Designing a minibinder against a Bacteroidota nitroreductase domain-containing protein

Our target is a nitroreductase domain-containing protein from Bacteroidota, or possibly one domain of it: MKKNNRRFFLKNITFAAFSLSFFSPFKSIFGTANNLPPSWIELLEIAKWAPTIHNLQPQKLKIISKTEAHLFYNPKRLLPIGDPQSVFATVAMGIFIEYLSIAAGHFGYEVNLIETFEDISINQSEDKLFGRLKLSKRTKKEPLDRSLITKRRTSRRKYNGKPVSNHLLKSLENENAKFNNEFFHTSEKKSIDLIKKINQEALFDDLDNTPIRKELDNLFRYNKKNAESKKDGLWAKCMGFSGMLLKSVFQNHEKWTKGINKILLKETYMSSFQGTSTVGWFGGDFKNTIDYLNCGKMMARCWLLITKEGAFIQPFGSLVTNEKANKKINSVFTQPTGEKEIWMIFRLGYSKEPAKSFRLATQDYLINS

We start from this minibinder of 73 residues: SRKERLIKLLRRLEEGAPEEEKEQIRYAIRLVRNVSDDNYKTLVKWIVGELTRDDDDVDEDEAEKIAKRILNS

The two are predicted to dock like this:
């Protein structure tokens, strides 16, 4: 046997043994299955994958007992320019609570918000108590599997044009009705093209708004190393843009405001929406914290229904938050009944698997004491 | 010239590209022909960004290196 073959063999054995020890499951059985309440840490490990505005992850838990936790928010992880009344931070809090409850459903339990305090506000210097959570046994089985929470993705990639099923559309309609919301959608090419154009105008209007642009520049993660280190914000890979290009747009904005460069940026934006077969929107009561939490719970469940069908969404946040664009879109969209408002607009469809955003370590969501 | 070298690179990329991608590359070539010296760097970043952003085989660091190599050539 030649010495080179022996050396190569020993190298590969050492590497394989090292890999095997890291791939060993750490599955240990703590107590009896489904007869014990889950820990808050187990629930948080799943629910931290909830979407938050710009992946800011403001939610925190203080564990009080096996069945009670206090829900706080970190005001430094709010969005003072883009979400000055913390409306969408509150929607995201509703998503987080619902995913805690769906995660608890694996064990036959649920999580309920039993008390709220002051509204979420940017005018805080320290972590602020928002509400109280109670873990209790379910009377009805949770139909949504917790694995959908970690599978869920926003996709800002090109879609493939495949229409979504009538089953999914009906599921979204039914879920909206359970939450006193209304689901609308269109697959008409003229309507989708108009929506894309209005959304493009909104994004350029926001780019011309220096406070908004500077806030976003601080939240973009222009490469993987920065995104992985920060574990928050808008990673360019998840945004579907080159980090190099996105950095130039936000840090050298003047280069992109006129001439051929503006045209090129518009084309980059429009090409992102290729293959969009469906645009959907939600209408609901949207006046106060209770409304925002209800909308968040519904959105949480709708997103898992979409994920279960193998589909993705991309929210059109600027169509809701940009005042000019919102007026235009409301003049052409089917309006919800009564005093309900359109609060969420999105494209819905299929794409290649998008990049997965990062999350803080579970420990960083805990208030120590 | 740097423009001519970039155009040559893009034509080679066009030859290997699927038919549905060829028009995007031809458009990039037309842009390079007409770009001012003041805008060349910005256009290179745009072209490399557009050609790589949906390519799972080219990560962000590789795209940036490609753009730098083009700009330094």
């Amino acid at each position: 046997m030649k010495k080179n073959n022996r050396r190569f063999f020993l190298k590969n054995i050492t590497f394989a043994a090292f890999s095997l020890s890291f791939f060993s499951p750490f599955k240990s059985i703590f107590g009896t299955a489904n007869n014990l309440p889950p820990s808050w840490i187990e629930l948080l490990e799943i629910a931290k994958w909830a979407p938050t505005i710009h992946n800011l992850q403001p939610q925190k838990l203080k564990i009080i007992s096996k069945t009670e936790a206090h829900l706080f928010y970190n005001p430094k992880r709010l969005l003072p320019i883009g979400d000055p009344q913390s409306v969408f931070a509150t929607v995201a809090m509703g998503i987080f609570i619902e995913y805690l409850s769906i995660a608890a459903g694996h064990f036959g339990y649920e999580v309920n918000l039993i008390e709220t305090f002051e509204d979420i506000s940017i005018n805080q210097s320290e972590d602020k108590l928002f509400g109280r959570l109670k873990l209790s046994k379910r009377t009805k089985k949770e139909p949504l599997d917790r694995s959908l929470i970690t599978k869920r993705r926003t996709s800002r990639r090109k879609y493939n044009g495949k229409p979504v099923s009538n089953h999914l559309l009906k599921s979204l309609e039914n879920e909206n009705a359970k939450f006193n919301n209304e689901f609308f959608h269109t697959s008409e090419k003229k309507s989708i093209d108009l929506i894309k154009k209005i959304n493009q105008e909104a994004l350029f209007d926001d780019l011309d708004n220096t406070p908004i642009r500077k806030e976003l520049d601080n939240l973009f993660r222009y490469n993987k190393k920065n995104a992985e280190s920060k574990k928050d914000g808008l990673w360019a890979k998840c945004m579907g843009f080159s980090g190099m290009l996105l950095k130039s747009v936000f840090q050298n904005h003047e280069k992109w405001t006129k001439g051929i460069n503006k045209i090129l940026l518009k084309e980059t934006y429009m090409s992102s929406f290729q293959g969009t077969s469906t645009v959907g929107w939600f209408g609901g009561d949207f006046k106060n914290t209770i409304d925002y939490l209800n909308c968040g719970k519904m959105m949480a469940r709708c997103w898992l229904l979409i994920t279960k069908e193998g589909a993705f969404i991309q929210p059109f946040g600027s169509l809701v938050t940009n005042e000019k664009a919102n007026k235009k879109i409301n003049s052409v969209f089917t309006q919800p009944t009564g005093e309900k408002e359109i609060w969420m607009i999105f494209r819905l469809g299929y794409s290649k698997e998008p990049a997965k955003s990062f999350r803080l370590a579970t420990q960083d969501y805990l208030i120590n004491s | 010239s740097r423009k001519e070298r970039l155009i040559k690179l893009l034509r080679r990329l066009e030859e290997g590209a699927p038919e549905e991608e060829k028009e995007q590359i031809r458009y990039a070539i037309r842009l390079v022909r007409n770009v001012s010296d003041d805008n060349y760097k910005t256009l290179v970043k745009w072209i490399v960004g557009e050609l790589t952003r949906d390519d799972d085989d080219v990560d962000e660091d590789e795209a940036e290196k490609i753009a730098k190599r083009i700009l330094n050539s």

The site is mostly helical. The target offers a hydrophobic surface made of F241, M244, L245, W256, I260 and L264, along with polar residues such as S242, N261, E267, T268, S271 and S272, and a loop carrying the positively charged R157 and K158. The binder meets it chiefly with helix 3, where W46 lies against the target's L245, W256 and L264, and E50 and R53 form hydrogen bonds around its T268. Helix 2, helix 4 and the acidic loop after helix 3 complete the binder's side. Every structure and binding effect we discuss is a computed prediction, and nothing has been measured.

1. We begin with D55N, and predicted binding is greatly reduced. D55 sits in the binder's acidic loop, where it only grazes the target's K237. Asparagine has nearly the same shape without the negative charge, yet this candidate cannot be placed on the target with any confidence. So faint a contact does not explain so large a loss. The starting design remains the best design so far.

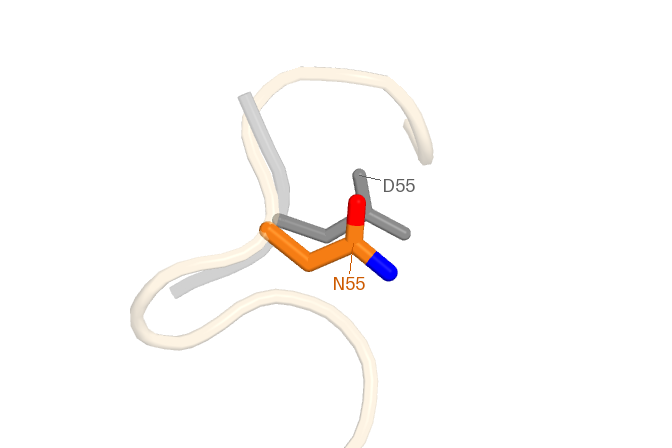
D55N in close-up, with the old side chain gray and the new one orange; target residues, blue in these views, are too distant to appear here. In every panel, a dashed line is a polar contact in that particular model; a bond that most other predictions lack is treated as absent in the text.

2. The next candidate is D55N/R69D, and predicted affinity again decreases sharply. The added mutation reverses a charge on binder helix 4, at a position with no lasting contact with the target. Once more there is no reliable pose to inspect. D55N alone is enough for a loss of this kind, so all we learn about R69D is that it offers no rescue. We keep neither mutation.

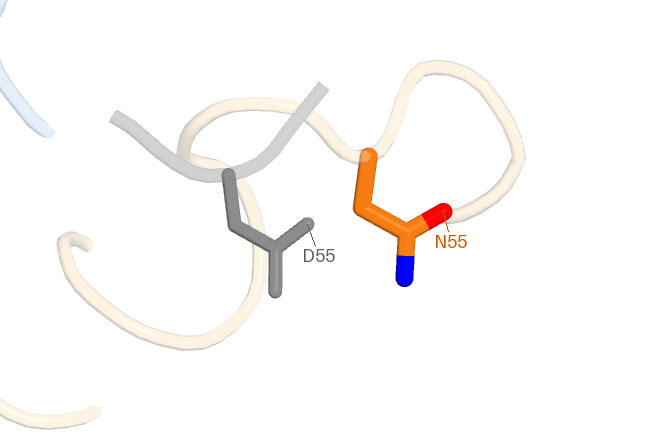
D55N, with the candidate laid onto the earlier design's pose and no target residue near enough to draw.

3. With R12Q, predicted binding is essentially unchanged. This position lies on binder helix 1, and neither the charged arginine nor the neutral glutamine holds a contact with the target, which is probably why the exchange matters so little. We stay with the starting design.

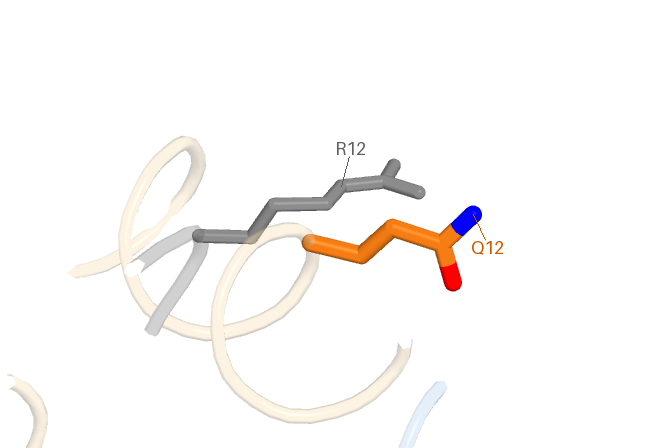
R12Q, with no target residue within drawing distance.

4. Now take Y27R/G49S, a pair predicted to be harmful. On binder helix 2, Y27 rests against the target's L264 and E267 and hydrogen-bonds to E267. Arginine trades all of that for a salt bridge with E267. On helix 3, G49 only brushes the target's S242 and M244, whereas serine reaches L245. Meanwhile the binder's W46 loses its own contact with L245, and its R53 comes near the like charge of the target's K158. An exposed salt bridge may be poor compensation for an aromatic ring's packing, but this candidate cannot separate the two mutations, and we set it aside.

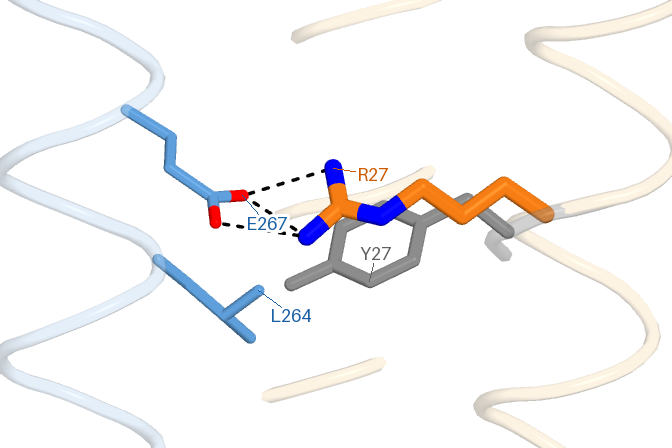
Y27R beside the target's L264 and E267.

5. For K45I, predicted affinity increases by a large margin. The lysine on binder helix 3 leans on the target's M244; isoleucine keeps that contact and adds L245. The likely reason for the gain is that a branched hydrocarbon suits this methionine and leucine surface, and brings no charged tip that needs to stay in water. This candidate becomes the best design so far, and we carry I45 forward.

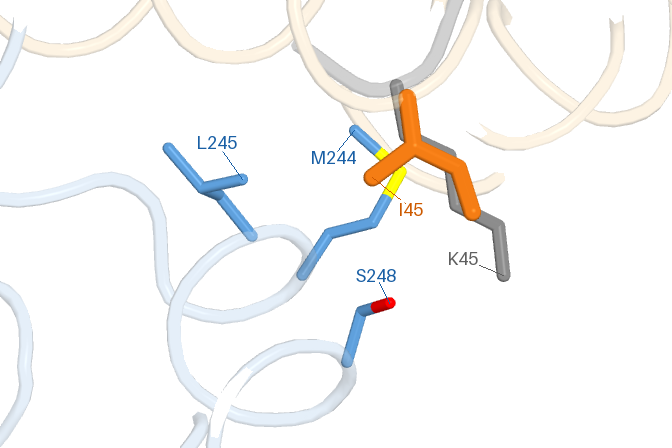
K45I with the target's M244, L245 and S248.

6. On that background we try L31N/D38Y, and predicted binding is strongly reduced. L31, on binder helix 2, sits against the target's L264, while the polar asparagine merely skims I260. D38, on helix 3, has a backbone hydrogen bond to the target's K255, a residue that tyrosine hardly reaches. The pose shifts as well: the binder's Y27 lets go of E267, its W46 leaves L245, and its E21 approaches the like charge of E267. New packing by the binder's I25 and I45 apparently cannot compensate. Either mutation could be responsible, and both are dropped.

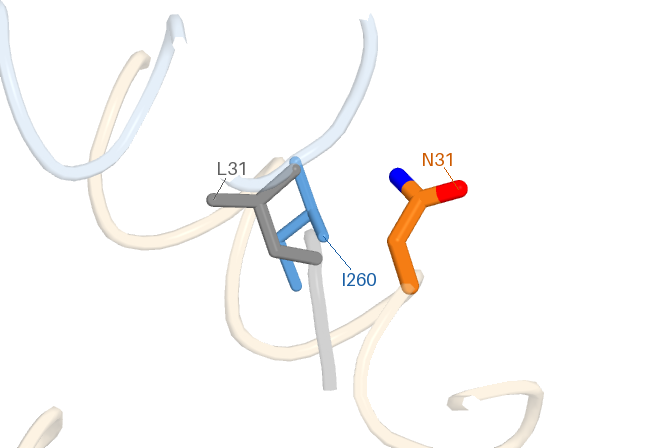
L31N near the target's I260, with the old binder laid onto the new pose.

7. What about L31S by itself? Predicted affinity decreases. The small, polar serine scarcely reaches the target's L264, and the binder's Y27 again loses its hydrogen bond to E267. Here position 31 is isolated, so we can infer that leucine's hydrophobic bulk helps seat helix 2 on the target. That reading also fits the preceding asparagine candidate. We keep the leucine.

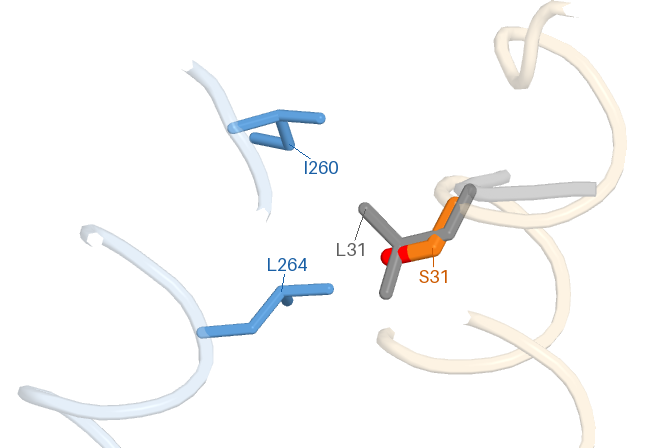
L31S with the target's I260 and L264.

8. Next comes G49S/A63R, and predicted binding is improved. Both original residues are small and make only glancing contact. On binder helix 3, serine now hydrogen-bonds to the target's S242 and nestles against L245. On helix 4, arginine lays its long side chain along S242 and M244. The binder's E60 gives up a hydrogen bond to the target's W235 and engages S242 and the G243 backbone, while the binder's D54 switches its salt bridge from R157 to K158. Fuller coverage around S242 plausibly explains the gain. Since G49S also appears in the losing pair with Y27R, and neither mutation is tested alone, the credit goes to the combination. Both join I45 in the best design so far.

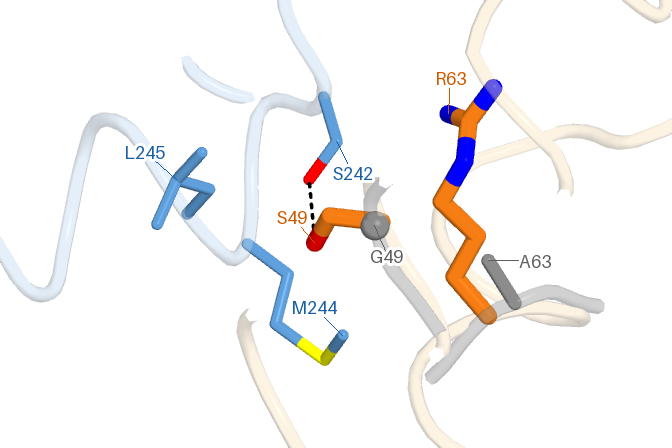
G49S/A63R with the target's S242, M244 and L245, the old binder laid onto the new pose.

9. The mutation T42H is predicted to be harmless, with no clear benefit. Threonine on binder helix 3 lies against the target's W256, and the larger histidine ring touches K255 too. Helix 2 gains some packing, but the binder's D38 loses its backbone hydrogen bond to K255. These changes may simply cancel, and T42 stays.

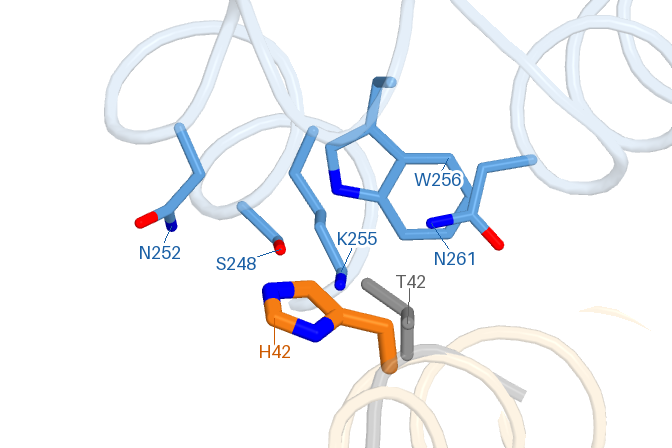
T42H among the target's S248, N252, K255, W256 and N261.

10. E21L/E60D leaves predicted binding about where it is. Position 21, on binder helix 2, makes no persistent target contact as either residue. On helix 4, E60 fits against the target's N223, S242 and G243 and hydrogen-bonds to the backbone of G243 and M244. The shorter aspartate retains only the bond to G243, while the binder's Y27 and L31 gain packing on L264 and I260, respectively. Perhaps glutamate's full reach is dispensable, or those gains offset its loss. Neither mutation is adopted.

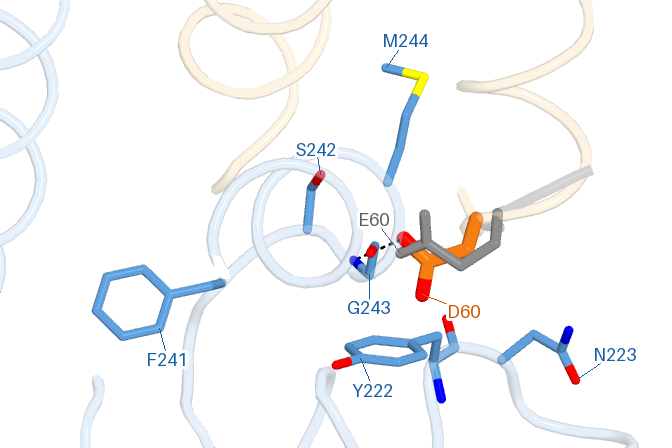
E60D with the target's Y222, N223 and F241 through M244.

11. With D38Q/D55Q, we see no real change in predicted affinity. Glutamine at binder position 38 gives up the backbone hydrogen bond to the target's K255, suggesting that this bond contributes little. Loop position 55 has no stable target contact before or after. Recall that D55N is predicted to be very harmful in the starting design. Glutamine removes the same charge, so a simple need for an acid cannot explain both results; the particular side chain or the other mutations may matter. Both aspartates stay.

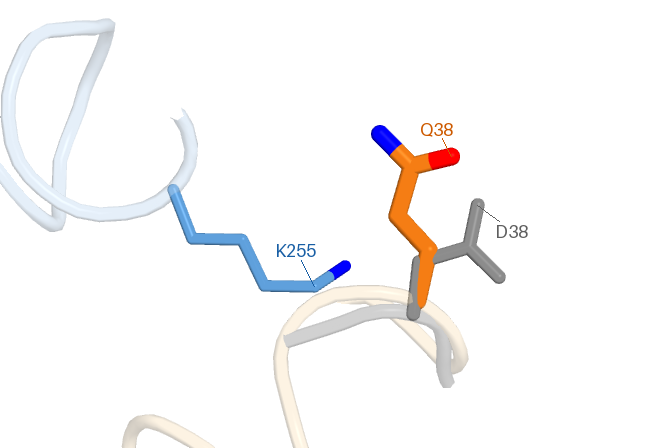
D38Q beside the target's K255.

12. We turn to L51I, and predicted binding is effectively unchanged. Although this position belongs to binder helix 3, neither hydrophobic isomer settles against the target. A salt bridge appears between the binder's D38 and the target's K255 without evident benefit, and we retain L51.

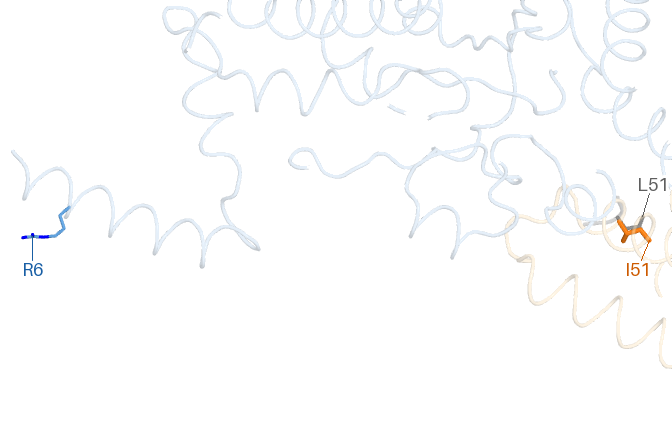
L51I with the target's R6.

13. The candidate L51S/R53Q is predicted to be harmful. Binder position 51 still makes no firm target contact. R53, also on helix 3, lies against the target's F241 and hydrogen-bonds to S271, S272 and the backbone of G240 and T268. Glutamine, shorter and with fewer hydrogen-bond donors, just grazes G240. The pose shifts, and the binder's D54 and D56 lose their salt bridges to K158 and R157. Losing the arginine's network is the likelier cause, although serine at 51 could also disturb the binder's own packing. We keep neither.

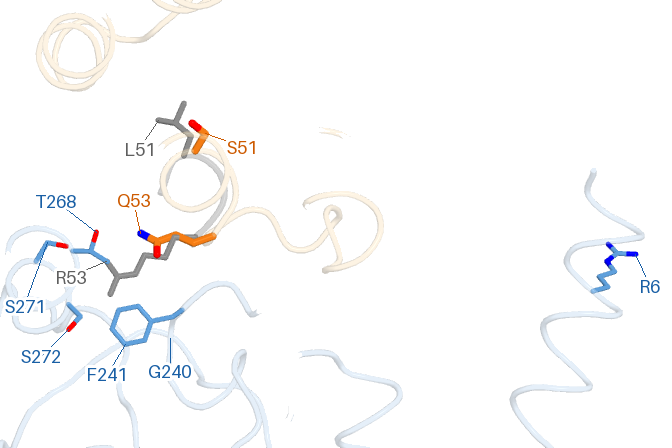
L51S/R53Q with the target's R6, G240, F241, T268, S271 and S272.

The best design overall carries K45I/G49S/A63R, with a confidently modelled interface and predicted binding greatly improved over the start: SRKERLIKLLRRLEEGAPEEEKEQIRYAIRLVRNVSDDNYKTLVIWIVSELTRDDDDVDEDEREKIAKRILNS

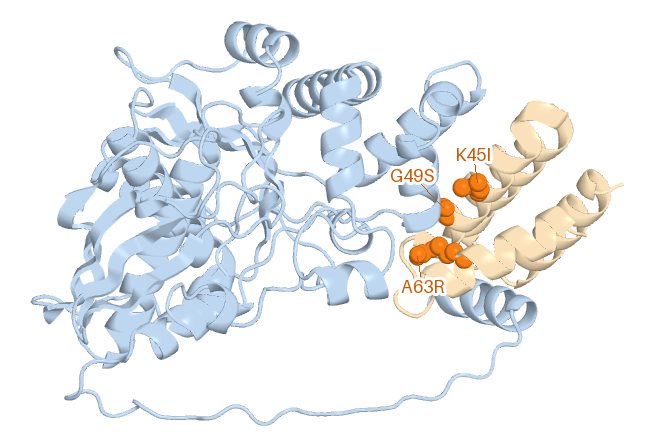
The final complex, with the target pale blue, the binder pale orange and the side chains that differ from the start as orange spheres.

So what does this target want? The predictions favor a binder helix that covers the target's M244, L245 and W256 with nonpolar surface, and the clearest evidence is isoleucine in place of lysine at binder position 45. They also favor the small hydroxyl of S49 together with the long R63 around the target's S242, and a hydrophobic leucine at 31 against its L264. On the evidence of paired mutations, they favor keeping the binder's aromatic Y27 and hydrogen-bonding R53. The binder's W46 and E50 engage the target's T268, and its acidic D54 and D56 meet the basic loop, though none of these is tested by mutation. Binder positions 12, 21, 38, 42, 51 and 60 each tolerate a substitution with no predicted gain. What the predictions disfavor is a small polar residue at 31, asparagine at 55, at least in the starting design, and combinations that strip away the contacts of Y27 or R53.